The target is a T9SS type A sorting domain-containing protein from an unclassified Chryseobacterium.

Target sequence (residues cited without a prefix): MLSTKENNISHQIKIYPNPVNDIIFIKNGEDIKSFQIVDATGRIVLKETLEKNFINIQQLVSGQYILQIIKSNGTETFKFIKK

Starting antibody Fv (heavy chain H:, light chain L:, each numbered sequentially): VH: DVQLQESGPSLVKPSQTLSLTCSVTGDSITYGSWSWIRKFPGNRLEYMGYVGYNGKTYYNPSLKSRISITRDTSKNQYYLDLNSVTTEDTATYYCANVNKGYWGQGTLVTVSA VL: DIVLTQSPATLSVTPGNSVSLSCRASQSVLLMLHWYQQKSHESPRLLIKAVDTRMSGIPSRFSGSGSGTDFTLSINSVETEDFGMYFCQQSRSLPYTFGGGTKLEIK

Computed backbone of the complex, before any changes:
Amino acid sequence: MLSTKENNISHQIKIYPNPVNDIIFIKNGEDIKSFQIVDATGRIVLKETLEKNFINIQQLVSGQYILQIIKSNGTETFKFIKK
Amino acid sequence: DVQLQESGPSLVKPSQTLSLTCSVTGDSITYGSWSWIRKFPGNRLEYMGYVGYNGKTYYNPSLKSRISITRDTSKNQYYLDLNSVTTEDTATYYCANVNKGYWGQGTLVTVSA
Amino acid sequence: DIVLTQSPATLSVTPGNSVSLSCRASQSVLLMLHWYQQKSHESPRLLIKAVDTRMSGIPSRFSGSGSGTDFTLSINSVETEDFGMYFCQQSRSLPYTFGGGTKLEIK
């Protein structure tokens, strides 16, 4: 009974790899509806629905970005580096 | 509702430059990728390239550097220039945002003397 | 370039029967495989994104399956409005590529 609560921590959304070349993979992303990516100046560069637990970012130039994952009851934010 | 509409000439002479415009309404071309795709006689589809945010471009190497894709964000339009055309460039040209599934209705361009 | 091979080239079917269309990739595209319908004199219409996600407004008789290199579009109980060309498209690697198409026609 109580051991299953420790497994809830392992279900937090994670993204990988970081740094990333072309594809961001998402672990534990079952409730994701959409995402957006903003650059270092806060401009939106990509904004799409999410059908599977990966995001193709081939179109992004190298640099630092913020991934905002939009869930049914909130938003999670991740920093990543595009190589 | 998002709409993409191609415009430009339907007849181009060999060796000239084919120039097309895509007008986008209902979404902004300042983010995402905005593509040109053509369909040859015989139903073969070819991805030509895109212009994306920050003006970054990708061009299919099959076009041997004859292609240029540019944009004007103030008009929410993007453009195709295909240089040195031959009759083999006769096709229906589509503008598209492939990731979102948006396609224009297409414009047939015939290359003929 | 990733080559997508569709089979059969032409599929003749009586309305009401079910069909399966094949798309095979020359290398893995993971789940980045999409299905389009194109009827005469129309632009391509995205039916299914990322193997099995039906786009809004697409009837439930359309379904997709597969992963990696081997993909299938299934149409359960084909209706007369379904006849036309079907293309698969991969978005794993640039340039994106399309299959040669399957023509679905009335038997």

All structures and binding outcomes here are computed from modelled complexes, not measured.

## Design 1

With H:Lys56 to Asn and L:Thr53 to Val, the variant is predicted to outperform the starting antibody and becomes the template. The lysine lay against Gln59 and Val61 and hydrogen-bonded to the Leu60 backbone. The shorter asparagine keeps Val61 and bonds to the Gln59 backbone instead. L:Val53 rests on Glu51, as the threonine did. Either mutation could account for the gain.

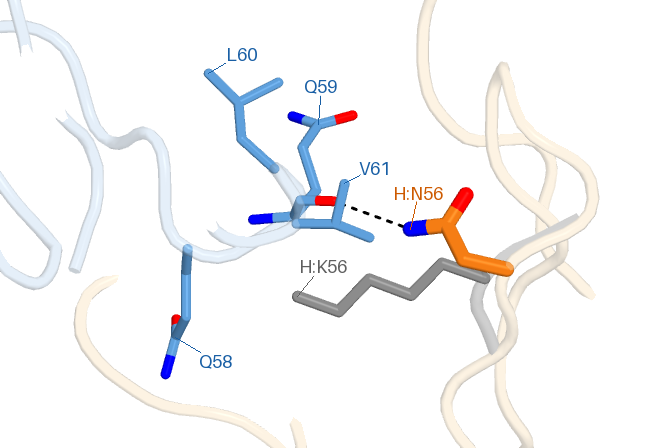
H:Lys56 to Asn beside Gln58, Gln59, Leu60 and Val61, with the old side chain gray, the new one orange and target residues blue. In every panel, a dashed line is a polar contact in that particular model; only those that persist from model to model count as bonds in the text.

## Design 2

From what the model says, L:Ser91 to Asn likely has no effect on binding, so the template stays. This CDR-L3 residue hydrogen-bonds to the target's Asn56 through its backbone, which either side chain permits. Elsewhere, H:Asn99 loses its bond to Glu48 at no apparent cost.

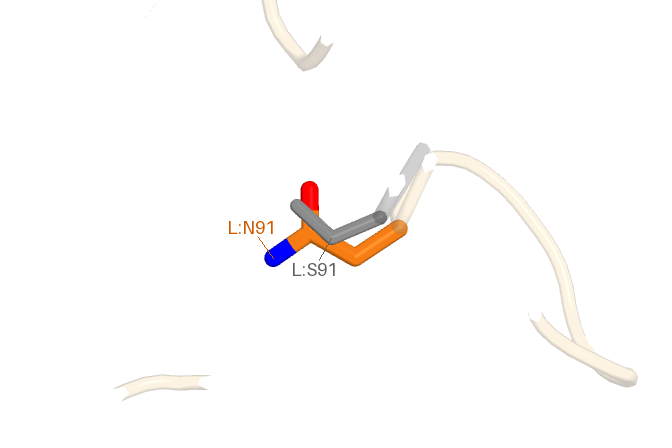
L:Ser91 to Asn, with no target residue near enough to draw.

## Design 3

Combining H:Tyr53 to Met, H:Asn99 to Met and L:Leu31 to Arg likely gives a far looser binder, with no reliable placement on the target. In the template, H:Tyr53 covers Val45 and Leu60 and hydrogen-bonds to Tyr65 and the Val61 backbone, bonds that methionine cannot reproduce. H:Asn99 sits by Glu48, while L:Leu31 touches Phe54 and Lys52, where arginine might meet charge repulsion. Any of these could matter.

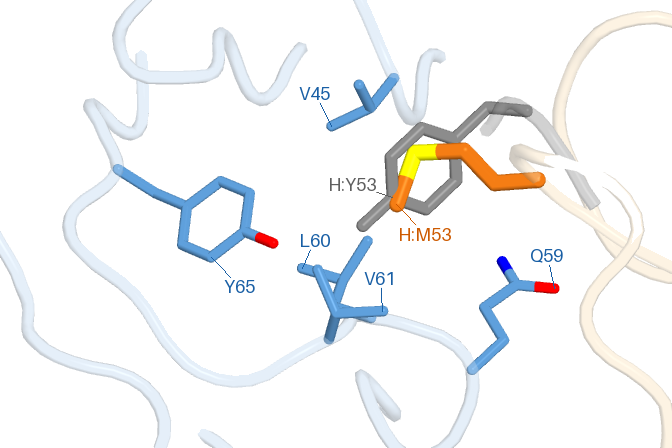
H:Tyr53 to Met with Val45, Gln59, Leu60, Val61 and Tyr65.

## Design 4

As a result of L:Leu31 to Thr and L:Lys49 to Gln, predicted affinity falls sharply, and the model cannot settle on a bound arrangement. Threonine offers less greasy surface than leucine to Lys52 and Phe54. Glutamine lacks the charge for the salt bridge that framework residue L:Lys49 makes with Glu51. Both are plausible causes.

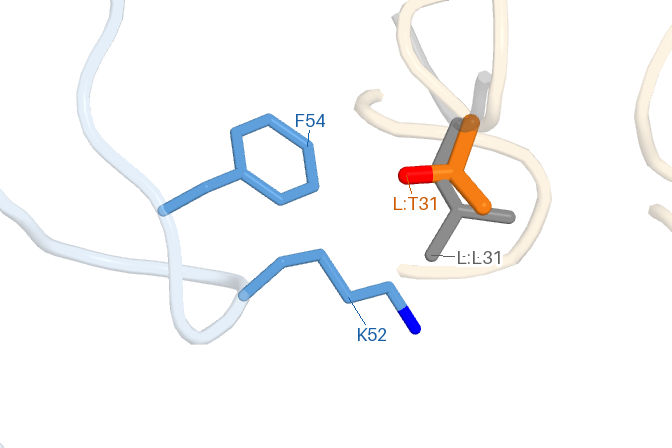
L:Leu31 to Thr near Lys52 and Phe54, with the variant laid onto the earlier design's pose.

## Design 5

The predicted affinity conferred by H:Ser33 to Arg trails far behind the template's. This CDR-H1 serine hydrogen-bonds to Gln59 through both side chain and backbone, whereas arginine only leans against it. H:Asn56 also leaves Val61, and H:Lys100 loses its bond to the Lys47 backbone. The site probably has too little room for arginine.

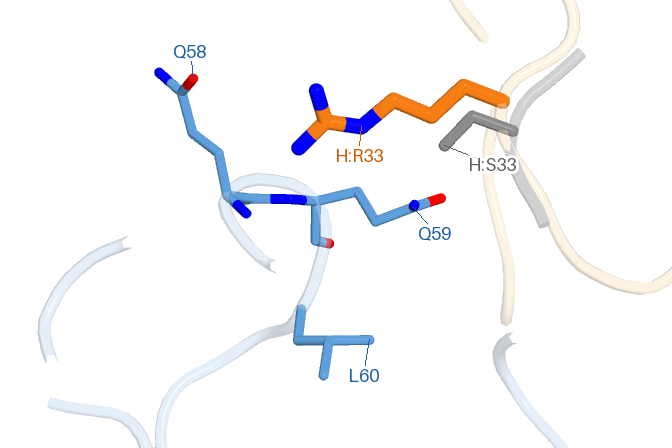
H:Ser33 to Arg with Gln58, Gln59 and Leu60.

## Design 6

As far as binding the target goes, H:Tyr31 to Ile is predicted to be beneficial, and it enters the template. Tyrosine spread across Ile44, Val45 and Lys47; isoleucine keeps Ile44 and picks up Leu46. A compact, branched hydrocarbon seems the better match for these aliphatic neighbours.

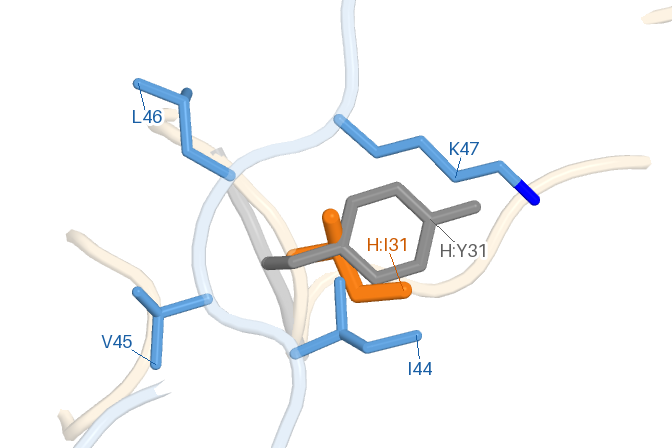
H:Tyr31 to Ile alongside Ile44, Val45, Leu46 and Lys47.

## Design 7

The variant carrying L:Ala50 to Asp, L:Arg92 to Tyr and L:Ser93 to Thr performs worse than the template in the model. Aspartate adds Phe54 to alanine's Lys52 contact, putting a charge beside an aromatic ring. L:Tyr92 keeps Ile23 but loses the backbone bond to the target's Asn56, and L:93 still only grazes Gln58. The L:Lys49 salt bridge to Glu51 and the H:Ile31 contact with Ile44 also disappear, so the cost may be spread widely.

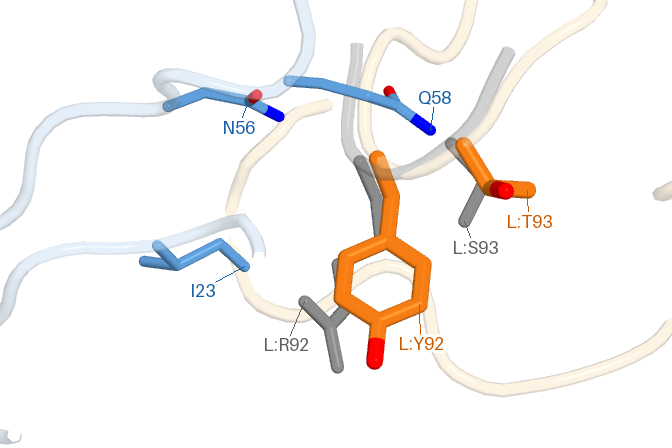
L:Arg92 to Tyr and L:Ser93 to Thr with the target's Ile23, Asn56 and Gln58.

## Design 8

The model says that H:Tyr53 to Thr, L:Val53 to Thr and L:Arg92 to Phe together likely diminish binding greatly. H:Thr53 bonds to Gln59 and the Val45 backbone but gives up Leu60, Val61 and Tyr65. Meanwhile H:Gly32 loses its backbone pairing with Val45, and H:Ser33 its bonds to Gln59. L:Thr53 stays on Glu51, and L:Phe92 keeps Ile23 without bonding to the target's Asn56. New contacts, from H:Asn54 to Val61 and L:Tyr96 to Gln58, apparently do not compensate.

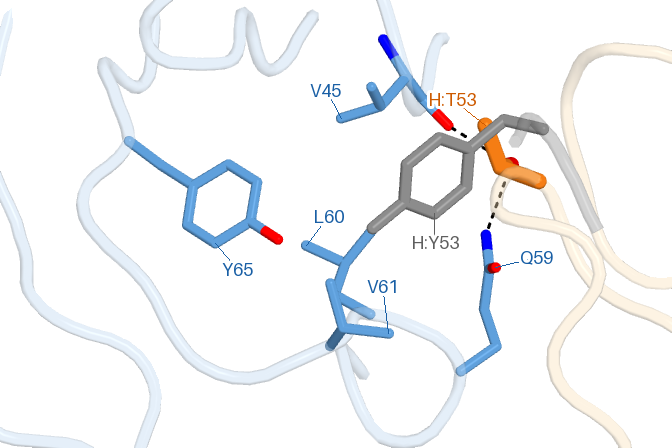
H:Tyr53 to Thr with Val45, Gln59, Leu60, Val61 and Tyr65.

## Design 9

H:Thr30 to Ser gives a binder likely on par with the template, and is not adopted here. Either residue only brushes Ile44, so threonine's methyl group probably contributes little.

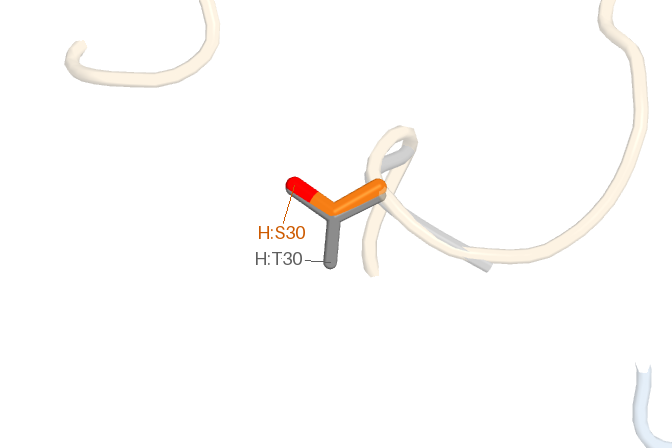
H:Thr30 to Ser, with no target residue within drawing range.

## Design 10

When H:Ser33 to Arg is repeated, now alongside H:Ile31, predicted affinity drops steeply. Again the Gln59 hydrogen bonds give way to simple packing, and H:Asn56 leaves Val61. This time L:Met32 and L:Arg92 also lose the target's Asn56, suggesting that the bulk disturbs the seating of both chains.

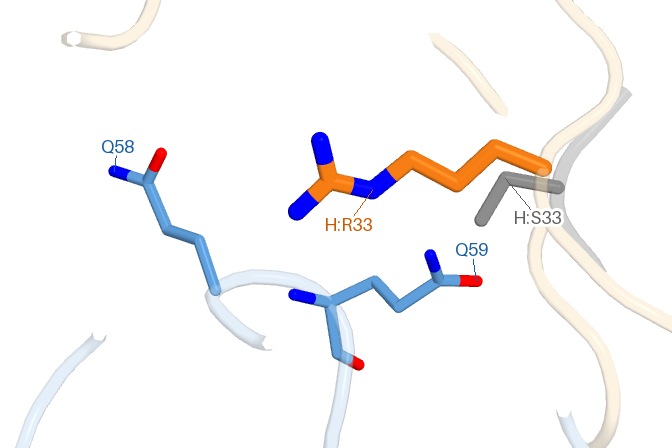
H:Ser33 to Arg next to Gln58 and Gln59.

## Design 11

The affinity computed for H:Ile31 to Tyr, H:Asn54 to Gly and L:Leu31 to Tyr falls well short of the template's. H:Tyr31 trades Leu46 for Val45 and Lys47, undoing Design 6. Glycine gives up asparagine's faint contact with Arg43 and Val61, while L:Tyr31 keeps Phe54 but loses Lys52. Hydrogen bonds from H:Tyr53 to Val61 and from L:Arg92 to the target's Asn56 also go. Only the reversion has been tested in isolation.

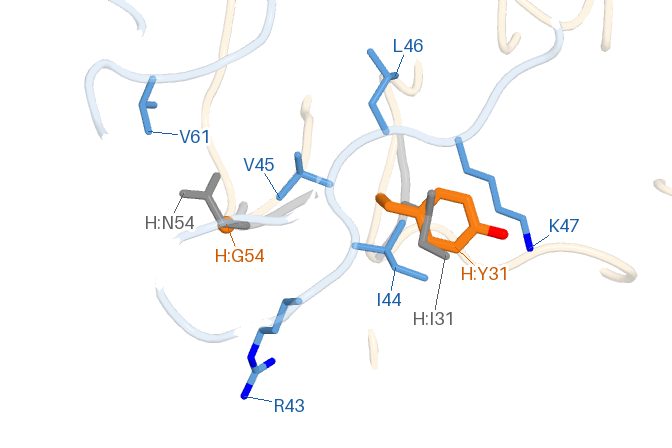
H:Ile31 to Tyr and H:Asn54 to Gly with Arg43, Ile44, Val45, Leu46, Lys47 and Val61.

## Design 12

For binding, the combination of H:Thr30 to Ser, L:Leu30 to Met and L:Leu94 to Tyr is predicted to be beneficial, and all three join the template. Leucine hardly reached Ile23, but the longer, flexible L:Met30 lies across Ile23, Phe25 and Phe54. L:Tyr94 takes over leucine's contact with Gln58, and H:Ser30, neutral on its own earlier, stays peripheral. Methionine's wider hydrophobic coverage is an attractive explanation, though the tyrosine may contribute too.

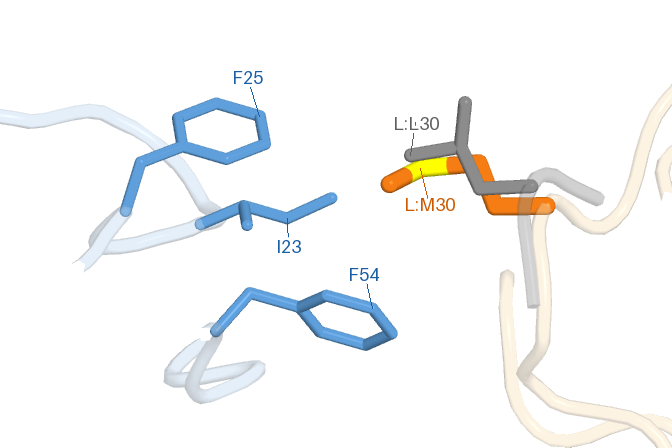
L:Leu30 to Met with Ile23, Phe25 and Phe54.

## Design 13

With H:Ile31 to Tyr, H:Asn99 to Ser and L:Val53 to Thr, the modelled variant does worse than the template. Tyrosine again swaps Leu46 for Val45 and Lys47. H:Ser99 hydrogen-bonds to Glu48, which asparagine only skims in this template, and L:Thr53 remains on Glu51. The new bond evidently does not offset the rest, and Design 6 makes the tyrosine a likely contributor.

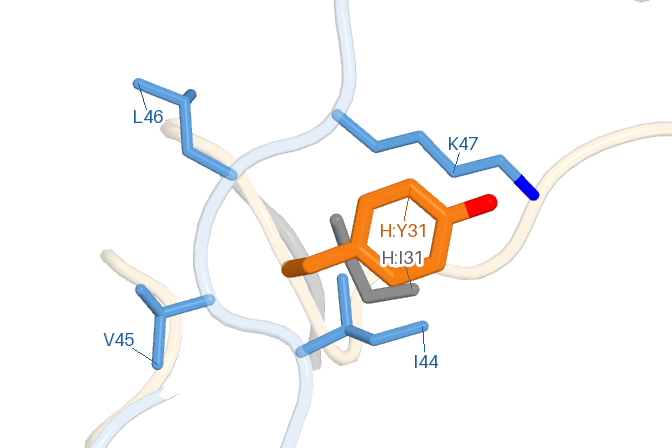
H:Ile31 to Tyr with Ile44, Val45, Leu46 and Lys47.

## Design 14

According to the model, L:Tyr94 to Phe likely leaves binding unchanged, and tyrosine is retained. Both rings rest against Gln58, so the hydroxyl appears dispensable.

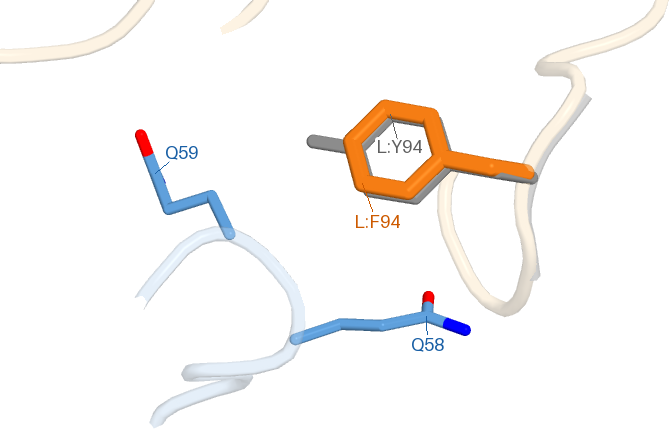
L:Tyr94 to Phe near Gln58 and Gln59.

## Design 15

Pairing H:Gly32 to Leu with L:Tyr94 to Ser likely gives a much looser binder. Glycine pairs backbone to backbone with Val45, on a target strand. Leucine loses that bond and packs against Leu46, perhaps crowding out H:Ile31, which leaves Leu46. L:Ser94 replaces ring packing with hydrogen bonds to Gln58. H:Tyr53 gains a bond to Arg43 and L:Lys49 a salt bridge to Glu48, but H:Ser33 loses its backbone bond to Gln59 and L:Met30 leaves Ile23. Either mutation could drive this rearrangement.

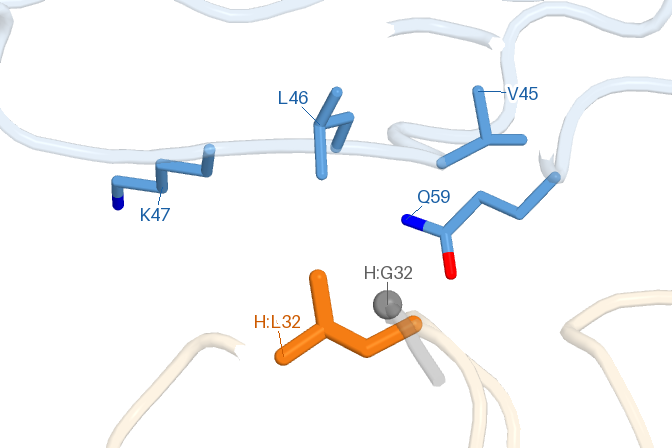
H:Gly32 to Leu with Val45, Leu46, Lys47 and Gln59.

## Design 16

With H:Tyr50 to Pro and L:Asp52 to Asn, predicted affinity decreases. Proline makes no lasting target contact where tyrosine lay against Gln59, and the L:52 salt bridge to Lys52 becomes a hydrogen bond. L:Tyr94 gains a backbone bond to Gln58, while H:Lys100 loses its bond to Lys47. Lost packing and lost charge pairing could both contribute.

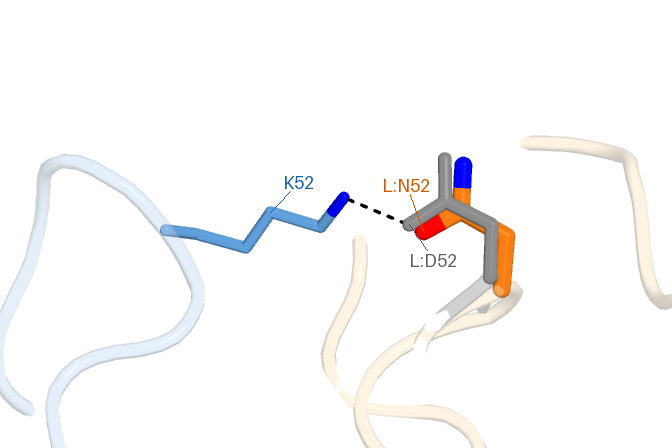
L:Asp52 to Asn with Lys52.

## Design 17

The predicted affinity from H:Tyr50 to Trp, H:Asn99 to Val and L:Ser91 to Gly lies far below the template's. Tryptophan still meets Gln59, valine presses on Glu48 where asparagine was marginal, and glycine keeps the backbone bond to the target's Asn56. H:Lys100 gains a salt bridge to Glu48, while L:Met32 loses packing against the target's Asn56 and L:Lys49 against Glu51. These modest shifts do not explain so large a drop.

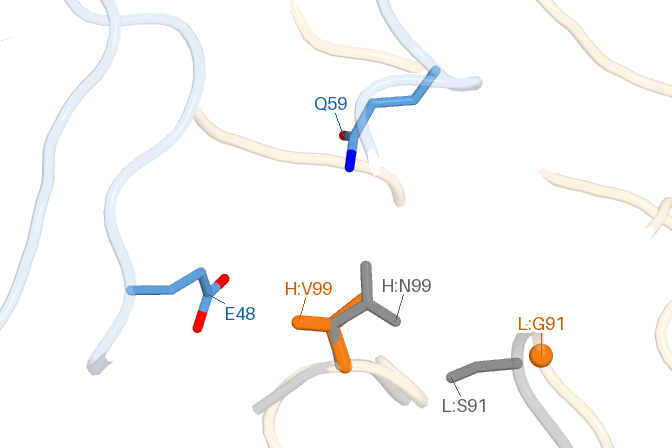
L:Ser91 to Gly and H:Asn99 to Val with Glu48 and Gln59.

## What this target wants

Design 12 is the best overall, with a confidently modelled interface and far better predicted binding than the start. It carries H:Ser30, H:Ile31, H:Asn56, L:Met30, L:Val53 and L:Tyr94.

Final sequence: VH: DVQLQESGPSLVKPSQTLSLTCSVTGDSISIGSWSWIRKFPGNRLEYMGYVGYNGNTYYNPSLKSRISITRDTSKNQYYLDLNSVTTEDTATYYCANVNKGYWGQGTLVTVSA VL: DIVLTQSPATLSVTPGNSVSLSCRASQSVMLMLHWYQQKSHESPRLLIKAVDVRMSGIPSRFSGSGSGTDFTLSINSVETEDFGMYFCQQSRSYPYTFGGGTKLEIK

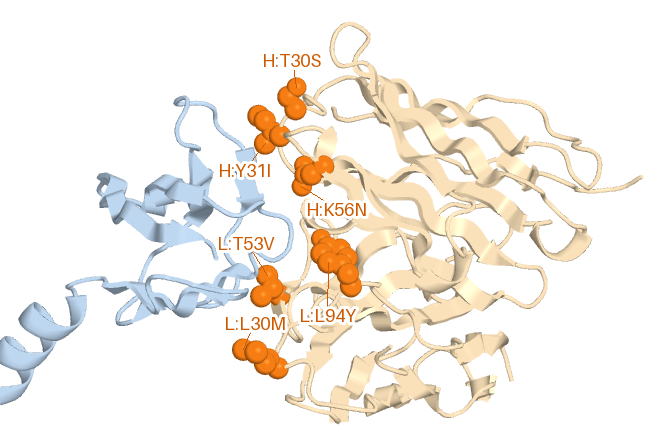
The whole final complex, target pale blue and binder pale orange, with side chains that differ from the start as orange spheres.

On the heavy chain, the predictions favor a branched aliphatic residue at H:31 against Ile44 and Leu46, glycine at H:32 for backbone pairing with Val45, and a small polar residue at H:33 for Gln59. They favor keeping H:Tyr50 on Gln59, H:Asn56 beside Val61, and H:Tyr53, which both covers Val45 and Leu60 and hydrogen-bonds to Val61 and Tyr65.

On the light chain, they favor methionine, leucine and methionine at L:30 to L:32 over the Ile23, Phe25 and Phe54 patch, with complementary charges nearby: L:Lys49 for Glu51 and L:Asp52 for Lys52. L:Ser91 and L:Arg92 hold the target's Asn56 through their backbones, and either tyrosine or phenylalanine at L:94 suits Gln58.

The clearest things to avoid are arginine at H:33 and tyrosine at H:31. Replacing H:Gly32, H:Tyr50, H:Tyr53, L:Leu31 or L:Arg92, or neutralizing L:Lys49 or L:Asp52, also looks unfavorable, though that evidence comes only from combined mutations.